The starting design was an antibody Fv that sat against the helices of a DUF2508 family protein from unclassified Lachnospiraceae, making its contacts through the heavy chain.

Target sequence: MIFSSRGKKEQALPCFQNDVRAELTELKQRMNEAYARLDYTTDPMLIDSCIYEINATSLRYEYLLGQLKKL

Starting design: VH: EVQLVESGGALVQPGRSLRLSCAASGFLLEFRSMHWVRQAPGKGLEWVSGIDAGGTYTGYADSVKGRFTISRDNAKNSLYLQVNSLRAEDTALYYCVKATPKIVSPGSYFDLIDYWGQGTLVTVSS VL: DIVMTQFPLSLPVTPGEPASISCRSSQSLLYSYKGTLLDWYLQKPGQSPQLLIYLVSNRFSGVPDRFSGSGSGTDFTLKISRVEAEDVGVYYCMQSLTDPTFGQGTRLEIK

Here is the predicted structure of the unmutated complex.
Amino acid sequence: MIFSSRGKKEQALPCFQNDVRAELTELKQRMNEAYARLDYTTDPMLIDSCIYEINATSLRYEYLLGQLKKL
Amino acid sequence: EVQLVESGGALVQPGRSLRLSCAASGFLLEFRSMHWVRQAPGKGLEWVSGIDAGGTYTGYADSVKGRFTISRDNAKNSLYLQVNSLRAEDTALYYCVKATPKIVSPGSYFDLIDYWGQGTLVTVSS
Amino acid sequence: DIVMTQFPLSLPVTPGEPASISCRSSQSLLYSYKGTLLDWYLQKPGQSPQLLIYLVSNRFSGVPDRFSGSGSGTDFTLKISRVEAEDVGVYYCMQSLTDPTFGQGTRLEIK
């Protein structure tokens, strides 16, 4: 009953995992876009902005990926 | 935490081929410049090959050009080095390494090699 | 290729005393304006290399402040203000102005 095959599928893990997976997808898209901008950007401030965004987004991605592995 | 795990090293005869693999975890390999660096037994470090984050640019040391091919599989979060026509001087521990872009001065950046795997041993012996 | 030359190749040190390792490049490592692409790595016995210092003088995360880097152009120095037993290993300088090249290494030992 509590531990039937259907019971394990219905644990709250799917809701949390779905939110994190959606954010991971968004972060991956942000990194793709930042690298694309870096390829054509010539302004020094905008280049630095791209590098900061890539690094910040990568750290958040790494953090969230670590959270999923704990589940 | 960043982890890089190399595999595929073996004892082989000259002229043979191997495929070295590096399984990355804790980051997306496709968004980092990646390299192979080797160390012959009792010797120093030698850069072998690199691939940029977009995969557009690859580089090779002169000693391996035409024999080695770097590649990656983003779906497997893995880096590869195909090593062909192996010679005795290719005997080494092969490290997978990760780089992170760092600002040097306004508008200028470089890729800092910041994390190394444990290496996979290739021995080429007749 | 840019040749990196380290000296000394072997450096025995008494614990608690300072140590100094030199690295010389065959050409200037200045990249743009004031950026100089010279990094230092430590390979402890039985381990992979680990990053110590980047861009001549910046300590990487977790590196003790007894490590410091200096230099410009073609001449660079890594200093350890007070050597500890855990500092044993081989120290490498590396340039990344072009395809990376490493110095031959300096083996630091406790005598």
């Amino acid at each position: 009953m509590i531990f039937s095959s259907r019971g394990k599928k219905e644990q709250a893990l799917p809701c949390f995992q779905n939110d994190v997976r959606a954010e991971l997808t968004e972060l991956k898209q942000r990194m793709n876009e930042a690298y694309a901008r870096l390829d054509y950007t010539t302004d020094p401030m905008l280049i630095d902005s791209c590098i900061y965004e890539i690094n910040a987004t990568s750290l958040r991605y790494e953090y969230l990926l670590g959270q999923l592995k704990k589940l | 935490e960043v982890q890089l795990v190399e595999s595929g090293g073996a004892l082989v005869q000259p002229g043979r081929s191997l495929r070295l693999s590096c399984a990355a975890s804790g980051f997306l390999l496709e968004f980092r410049s990646m390299h192979w660096v080797r160390q012959a037994p009792g010797k120093g470090l030698e850069w072998v090959s690199g691939i940029d984050a977009g995969g557009t640019y690859t580089g090779y040391a002169d000693s391996v050009k035409g024999r080695f091919t770097i590649s990656r599989d983003n779906a497997k979060n893995s880096l590869y080095l195909q090593v062909n026509s192996l010679r005795a001087e290719d005997t080494a521990l092969y490290y997978c390494v990760k780089a992170t872009p760092k600002i040097v001065s306004p508008g200028s950046y470089f890729d800092l090699i910041d994390y190394w795997g444990q290496g996979t041993l290739v021995t080429v012996s007749s | 290729d840019i040749v990196m030359t380290q000296f000394p190749l072997s450096l025995p040190v008494t614990p608690g005393e300072p140590a100094s390792i030199s690295c010389r490049s065959s050409q200037s490592l200045l990249y743009s304006y004031k950026g100089t692409l010279l990094d230092w790595y430590l390979q402890k016995p039985g381990q992979s290399p680990q990053l110590l210092i980047y861009l001549v003088s910046n300590r990487f995360s977790g590196v003790p402040d007894r490590f410091s880097g200096s230099g410009s152009g073609t001449d660079f120095t890594l200093k350890i203000s007070r050597v500890e037993a855990e500092d044993v290993g081989v120290y490498y300088c590396m340039q990344s102005l072009t395809d990376p090249t490493f110095g031959q290494g300096t083996r630091l030992e406790i005598k």

H: and L: mark the antibody's heavy and light chains, each numbered sequentially, and residues without a prefix belong to the target. All structures and binding effects described here were predicted, not measured.

In CDR-H1, H:F27 lay against E62, H:L28 against K28 and Y61, and H:F31 across K28, M31, N32 and Y35, with a backbone hydrogen bond to Y35. H:E30 formed a salt bridge with K28, and H:R32 hydrogen-bonded to S58. CDR-H2 reached Y35 through H:A53. In CDR-H3, H:P101, H:I103 and H:Y109 converged on I51, while backbone hydrogen bonds tied H:P101 to N55 and H:G107 to D48.

## Step 1

H:F27→N + H:G107→Y + H:Y109→W was predicted to destabilize the complex severely. The variant could not be placed reliably, so its contacts are unknown. The substitutions removed the ring against E62, added bulk where glycine had bonded to D48, and enlarged the side chain resting on L38, I47 and I51. Crowding in CDR-H3 is one plausible cause. The starting design remained the incumbent, the best so far and the basis for the next step.

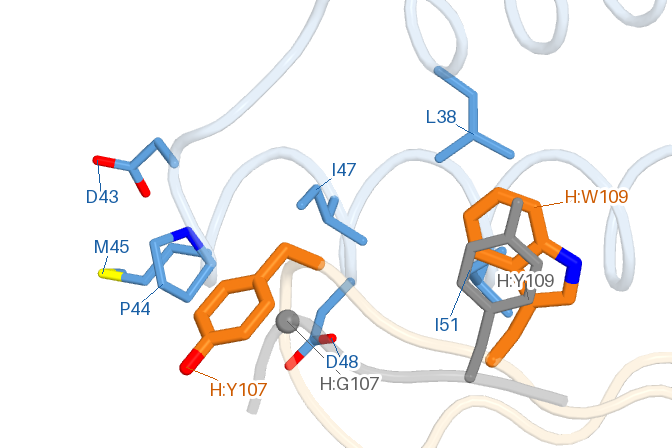
H:Y109→W and H:G107→Y laid onto the earlier pose near L38, I47, D48 and I51, with old side chains gray, new ones orange and target residues blue. Throughout, dashed lines are the polar contacts of just the one model drawn; only those that persist from model to model count as bonds in the text.

## Step 2

By the model, H:F27→Y + H:T100→P + H:I103→F was far less likely to bind, and it was dropped. H:F27 had met E62, H:T100 had grazed N55, and H:I103 had fitted against D48, I51 and Y52. No dependable arrangement emerged afterward. Proline could have distorted the backbone beside the bond to N55, or either new ring could have fitted poorly.

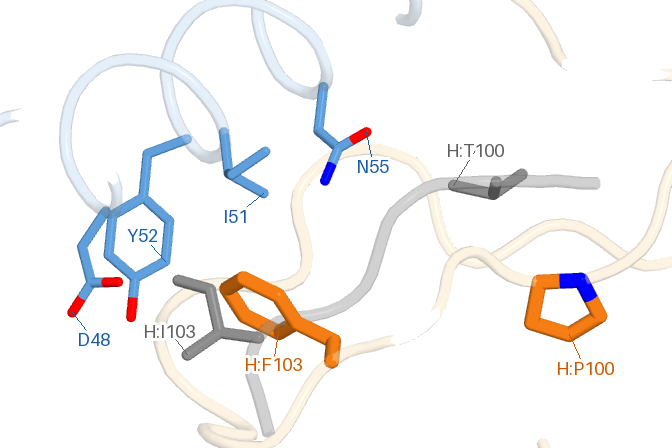
H:I103→F and H:T100→P superimposed on the earlier pose, with D48, I51, Y52 and N55.

## Step 3

A large destabilization was predicted for H:R32→T + H:S105→D + H:Y109→R, so the incumbent stayed. With the variant's position uncertain, chemistry offers only suspects. Threonine may have been too short to reach S58, aspartate brought a like charge near D48, and arginine put a charge where a ring had covered the hydrophobic L38, I47 and I51.

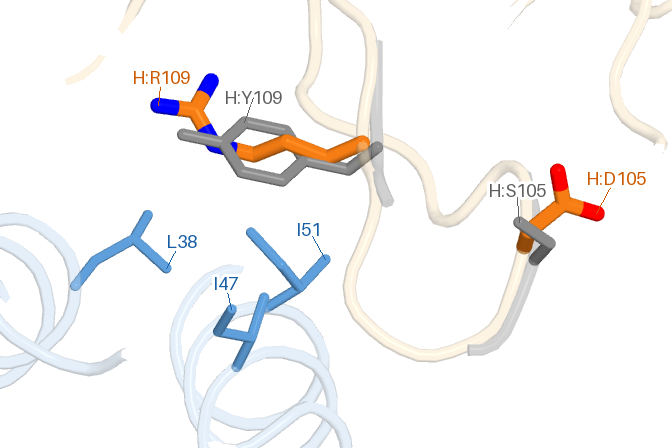
H:Y109→R and H:S105→D, shown with L38, I47 and I51.

## Step 4

H:P101→L + H:P106→R was predicted to stabilize the complex and became the incumbent. H:L101 kept proline's contact with I51 and the backbone bond to N55, while extending to Y35 and I54. H:P106 had only brushed P44 and D48, whereas H:R106 lay against P44 and M45. The longer side chains probably covered more hydrophobic surface, which arginine can do with its aliphatic stem, but their contributions could not be separated.

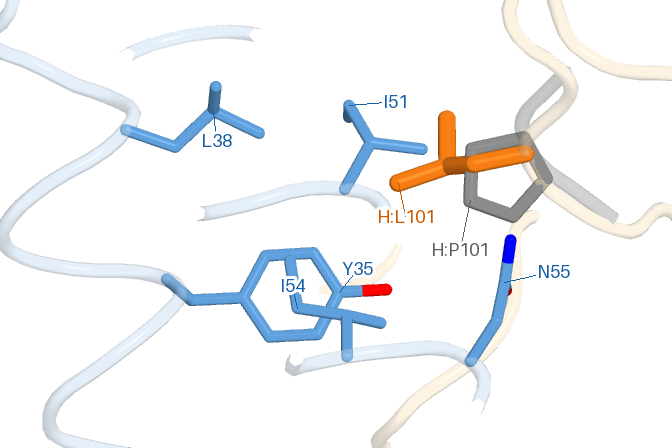
H:P101→L among Y35, L38, I51, I54 and N55.

## Step 5

H:T56→E left predicted binding essentially unchanged and was not kept. Neither side chain made a persistent contact with the target, so this CDR-H2 position presumably faced solvent, where a new charge costs and earns little.

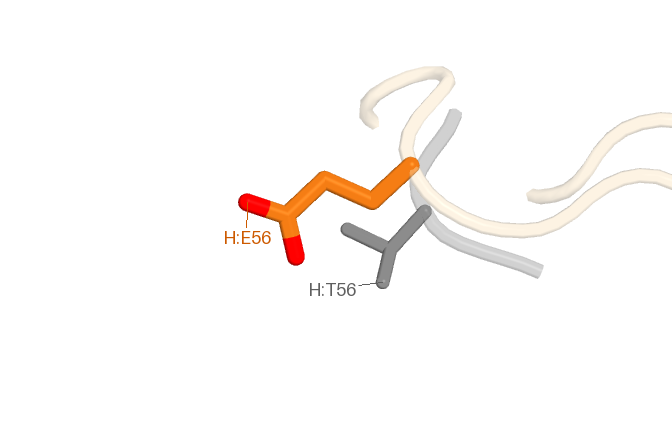
H:T56→E, with no target residue close enough to draw.

## Step 6

With H:G54→K + H:K102→R + H:S108→Y, the design was more likely to bind, by the model, and all three were carried forward. H:G54 had had no lasting partner, but lysine reached D39 and formed a salt bridge. H:R102 stayed clear of the target like its predecessor, and H:Y108 skimmed D48 as serine had. The new charge pair is the most visible explanation, although it was never tested alone.

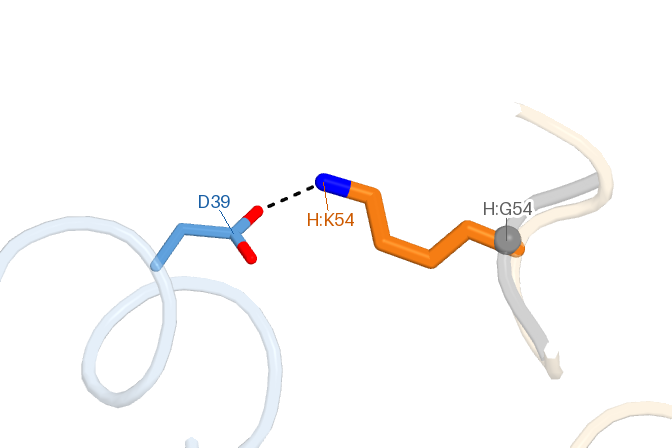
H:G54→K beside D39.

## Step 7

H:L101→F + H:I103→V + H:Y109→F was predicted to destabilize the complex and was set aside. Each position kept its partners: Y35, I51 and N55 for H:F101; D48, I51 and Y52 for H:V103; and L38, I47 and I51 for H:F109. The contacts therefore do not explain the loss. A subtler change in fit around I51, or the missing tyrosine hydroxyl, might have mattered.

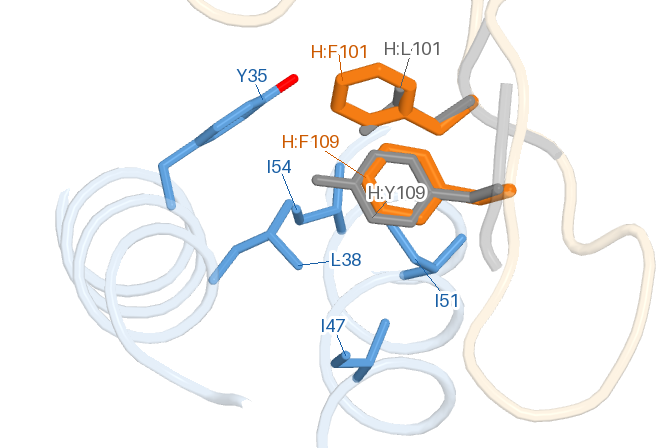
H:L101→F and H:Y109→F with Y35, L38, I47, I51 and I54.

## Step 8

The pair H:F31→L + H:Y109→K made binding less likely, by the model, and the incumbent held. H:L31 kept M31 and Y35 and met N32, but gave up K28 and the backbone bond to Y35. Next door, H:E30 gained a hydrogen bond to N32. H:K109 still reached L38 and I51 but lost I47, and H:L101 came away from Y35. Lysine seems a poor replacement for a ring on this nonpolar patch, though the leucine could also have contributed.

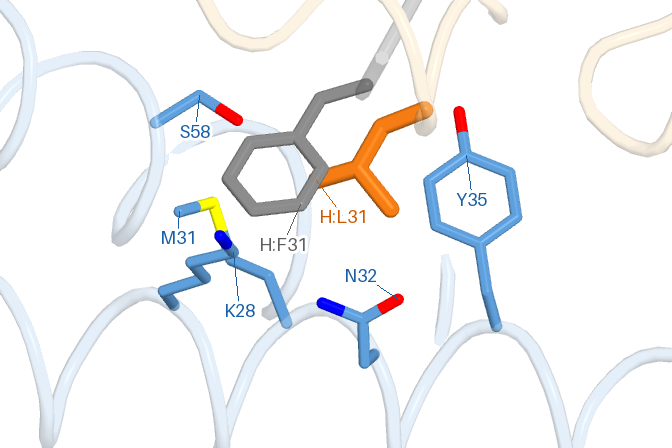
H:F31→L near K28, M31, N32 and Y35.

## Step 9

H:L28→V + H:S105→N + H:G107→K was rejected, being predicted to destabilize the complex greatly. The model settled on no clear binding mode. Valine may have fallen short of K28 and Y61, which leucine had reached. The other substitutions both lay by D48, where replacing glycine could have disturbed the loop shape behind its backbone bond, whatever the attraction of lysine's charge.

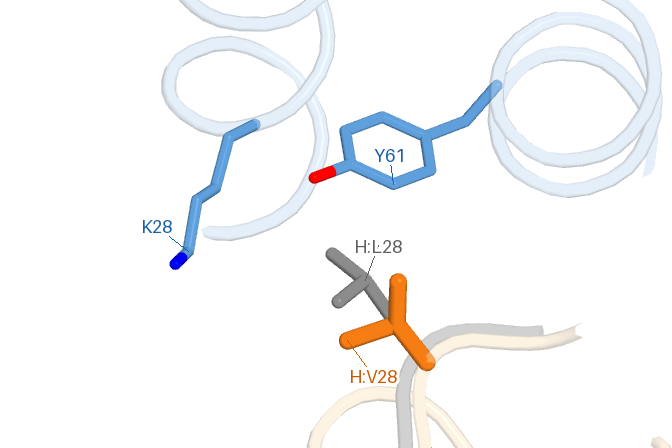
H:L28→V with K28 and Y61.

## Step 10

By the model, H:S105→G was about as likely to bind as the incumbent, which was retained. Serine and glycine both made only glancing contact with D48, suggesting that the hydroxyl contributed little.

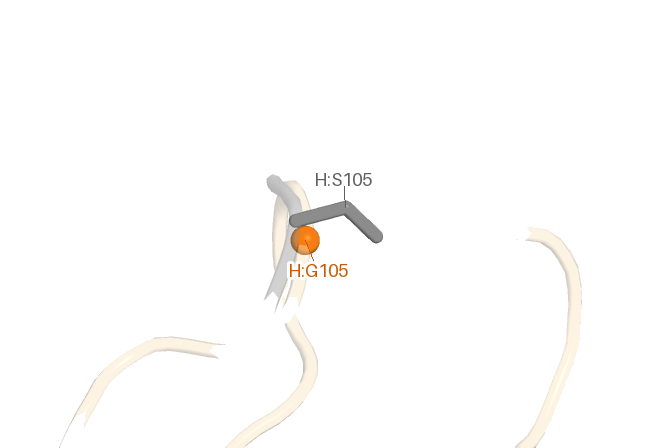
H:S105→G, with no target residue near enough to be shown.

## Step 11

H:F31→I was predicted to stabilize the complex and was adopted. In the incumbent, phenylalanine had contacted K28, M31 and Y35. Isoleucine sat against M31, N32 and Y35, without the backbone bond to Y35. Its neighbors gained as well: H:L28 reached M31, and H:E30 both leaned on N32 and hydrogen-bonded to it.

This substitution came alone, so the gain belongs to it, perhaps because a compact hydrophobic side chain let CDR-H1 settle closer to the helix. Leucine had found the same partners in step 8, which points toward H:K109 as the liability there without proving it.

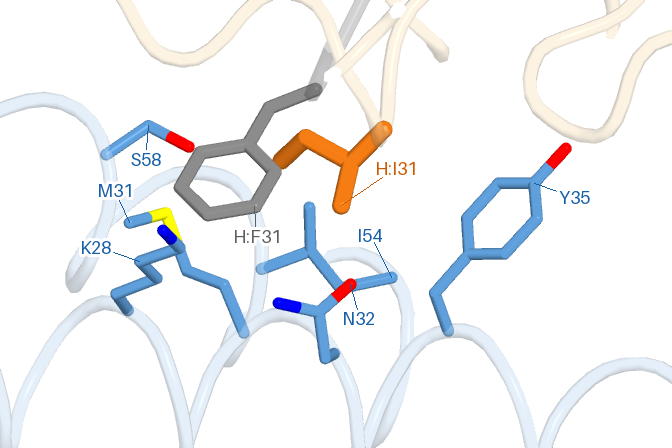
H:F31→I amid K28, M31, N32, Y35, I54 and S58.

## Step 12

H:T100→H + H:L101→Q + H:Y109→F was much less likely to bind, by the model, and went no further. Its placement was too uncertain to read. Glutamine put a polar amide where leucine had covered Y35 and I51, and histidine added bulk near N55. Either seems a likelier source of disruption than H:F109, which had preserved tyrosine's contacts in step 7.

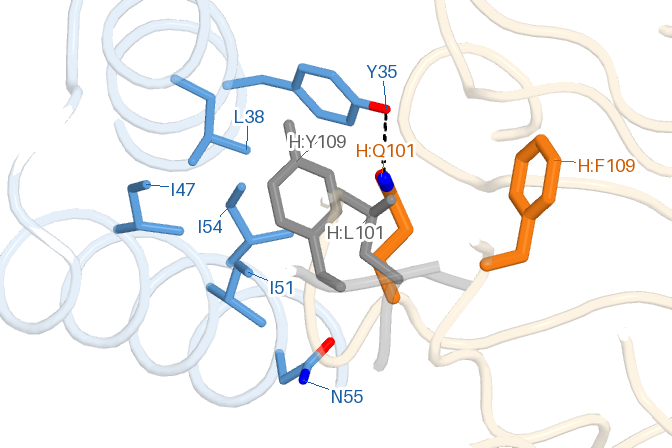
H:L101→Q and H:Y109→F near Y35, L38, I47, I51 and N55.

## Step 13

For H:F27→S + H:L28→I + H:Y109→F, the prediction was strong destabilization, leaving the incumbent in place. No trustworthy geometry was obtained. Serine removed the ring against E62, and isoleucine reshaped the side chain serving K28, M31 and Y61. Together they may have loosened CDR-H1, with the loss of the H:Y109 hydroxyl possibly adding to the cost.

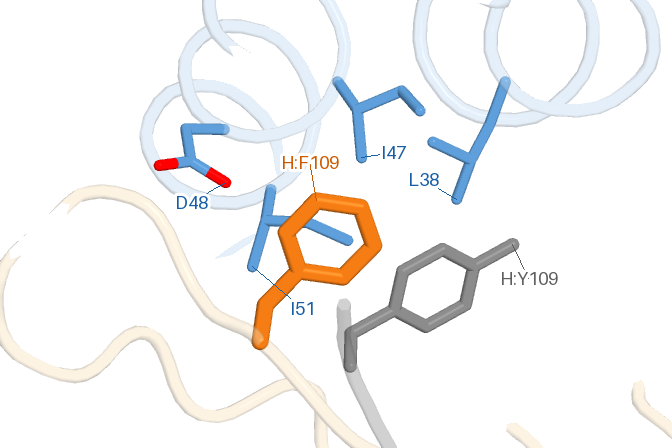
H:Y109→F overlaid on the earlier pose beside L38, I47, D48 and I51.

## Step 14

H:G26→S + H:I103→V + H:G107→Y was predicted to destabilize the complex sharply and was discarded. H:S26 exchanged glycine's faint contacts with E62 and L65 for a hydrogen bond to K69, and H:V103 kept isoleucine's partners. H:Y107 rested on P44 and M45, but the backbone bond to D48 was gone. Elsewhere H:R32 gained a bond to N55, while H:R106 lost P44, H:L101 lost Y35 and H:I31 lost N32.

The tyrosine may have displaced its neighbor and shifted the interface at a cost that the new bonds could not repay. That would fit steps 1 and 9, which also replaced H:G107.

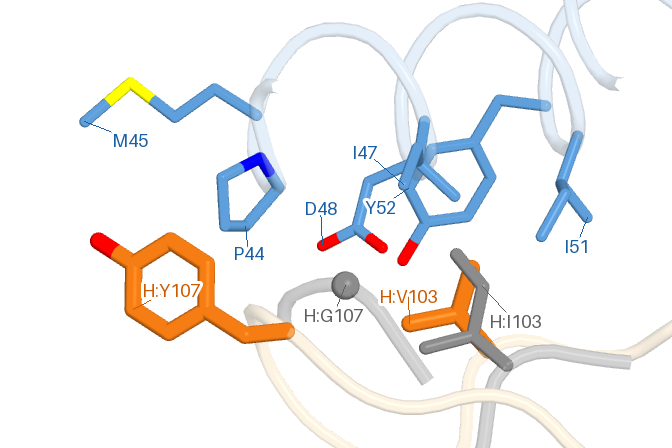
H:I103→V and H:G107→Y with P44, M45, D48, I51 and Y52.

## Step 15

By the model, H:I31→F + H:R32→F was less likely to bind, and neither substitution was kept. The restored H:F31 regained its backbone bond to Y35 and lay against K28, M31, S58 and Y61, leaving N32. H:F32 still touched S58 but could not replace arginine's hydrogen bond. H:F27 also lost E62, H:L28 lost M31, and H:E30 lost its bond to N32. Undoing step 11 probably explains at least part of the decline, so the cost of losing arginine remains uncertain.

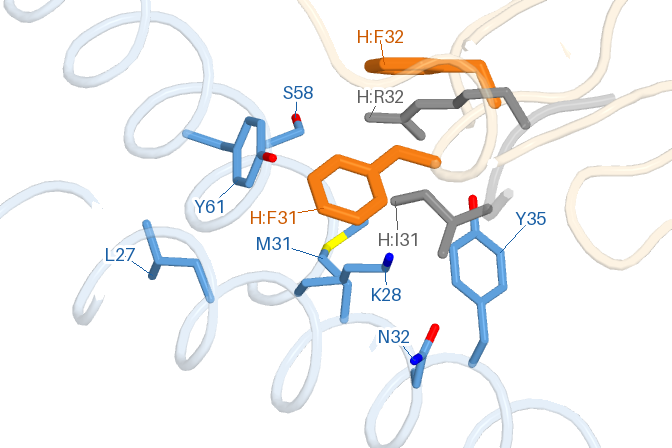
H:I31→F and H:R32→F among K28, M31, N32, Y35, S58 and Y61.

## Step 16

H:F27→Y + H:R32→L + H:Y109→A was predicted to destabilize the complex heavily, and the incumbent stood. The variant had no well-defined position on the target. Leucine's side chain could not hydrogen-bond to S58, alanine was probably too small to cover L38, I47 and I51, and tyrosine added a hydroxyl near E62. Any of these could have contributed.

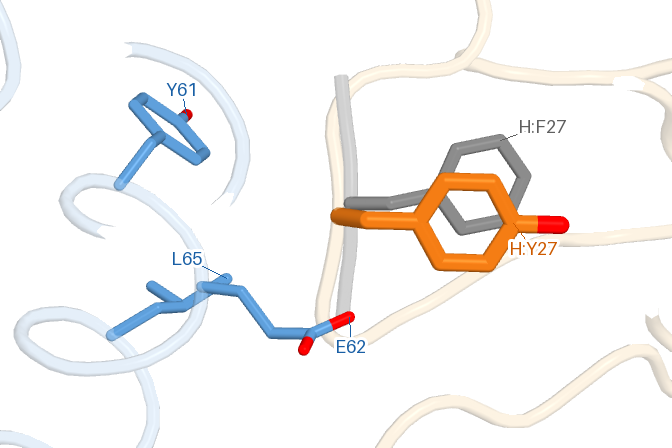
H:F27→Y next to Y61, E62 and L65.

## The final design

The best design was the one from step 11, carrying H:F31→I + H:G54→K + H:P101→L + H:K102→R + H:P106→R + H:S108→Y. By the model, it was far more likely to bind than the start, and its interface was predicted with confidence.

Final design: VH: EVQLVESGGALVQPGRSLRLSCAASGFLLEIRSMHWVRQAPGKGLEWVSGIDAKGTYTGYADSVKGRFTISRDNAKNSLYLQVNSLRAEDTALYYCVKATLRIVSRGYYFDLIDYWGQGTLVTVSS VL: DIVMTQFPLSLPVTPGEPASISCRSSQSLLYSYKGTLLDWYLQKPGQSPQLLIYLVSNRFSGVPDRFSGSGSGTDFTLKISRVEAEDVGVYYCMQSLTDPTFGQGTRLEIK

In this structure H:K54 lay against Y35, and its salt bridge to D39 was not seen. The contacts of H:L101 with I54 and H:R106 with M45 were also absent, so those interactions deserve less weight.

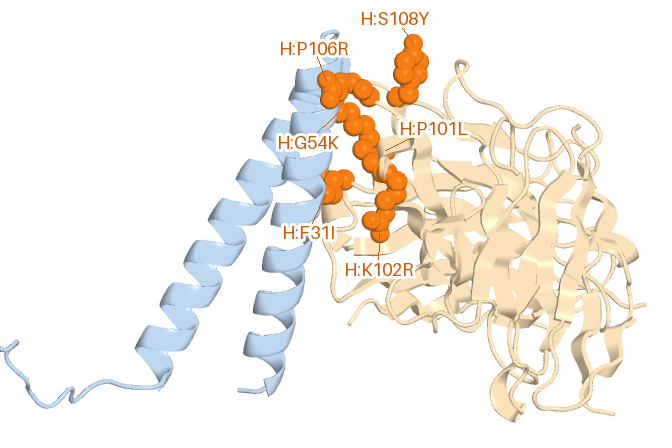
The whole final complex, with the target pale blue, the binder pale orange and the side chains that differ from the start as orange spheres.

## What this target wants

The predictions favor hydrophobic cover around I51 and Y35, supplied by leucine at H:101, isoleucine at H:103 and tyrosine at H:109. Every variant that replaced H:Y109 or H:I103 fared worse, though always alongside other substitutions. The clearest single preference is for compact, hydrophobic isoleucine over phenylalanine at H:31, against M31, N32 and Y35.

Around that core, the favored designs keep H:F27 and H:L28 for packing, an acid at H:30 for K28 and N32, a long hydrogen-bond donor at H:32 for S58, and backbone bonds from H:101 to N55 and H:G107 to D48. Long basic side chains at H:54 and H:106 accompanied gains, while the single substitutions at H:56 and H:105 made little difference. With the caution that combined substitutions require, the predictions argue against bulky replacements for H:G107, charged or very small residues at H:109, a polar side chain at H:101, and paired aromatic rings at H:31 and H:32.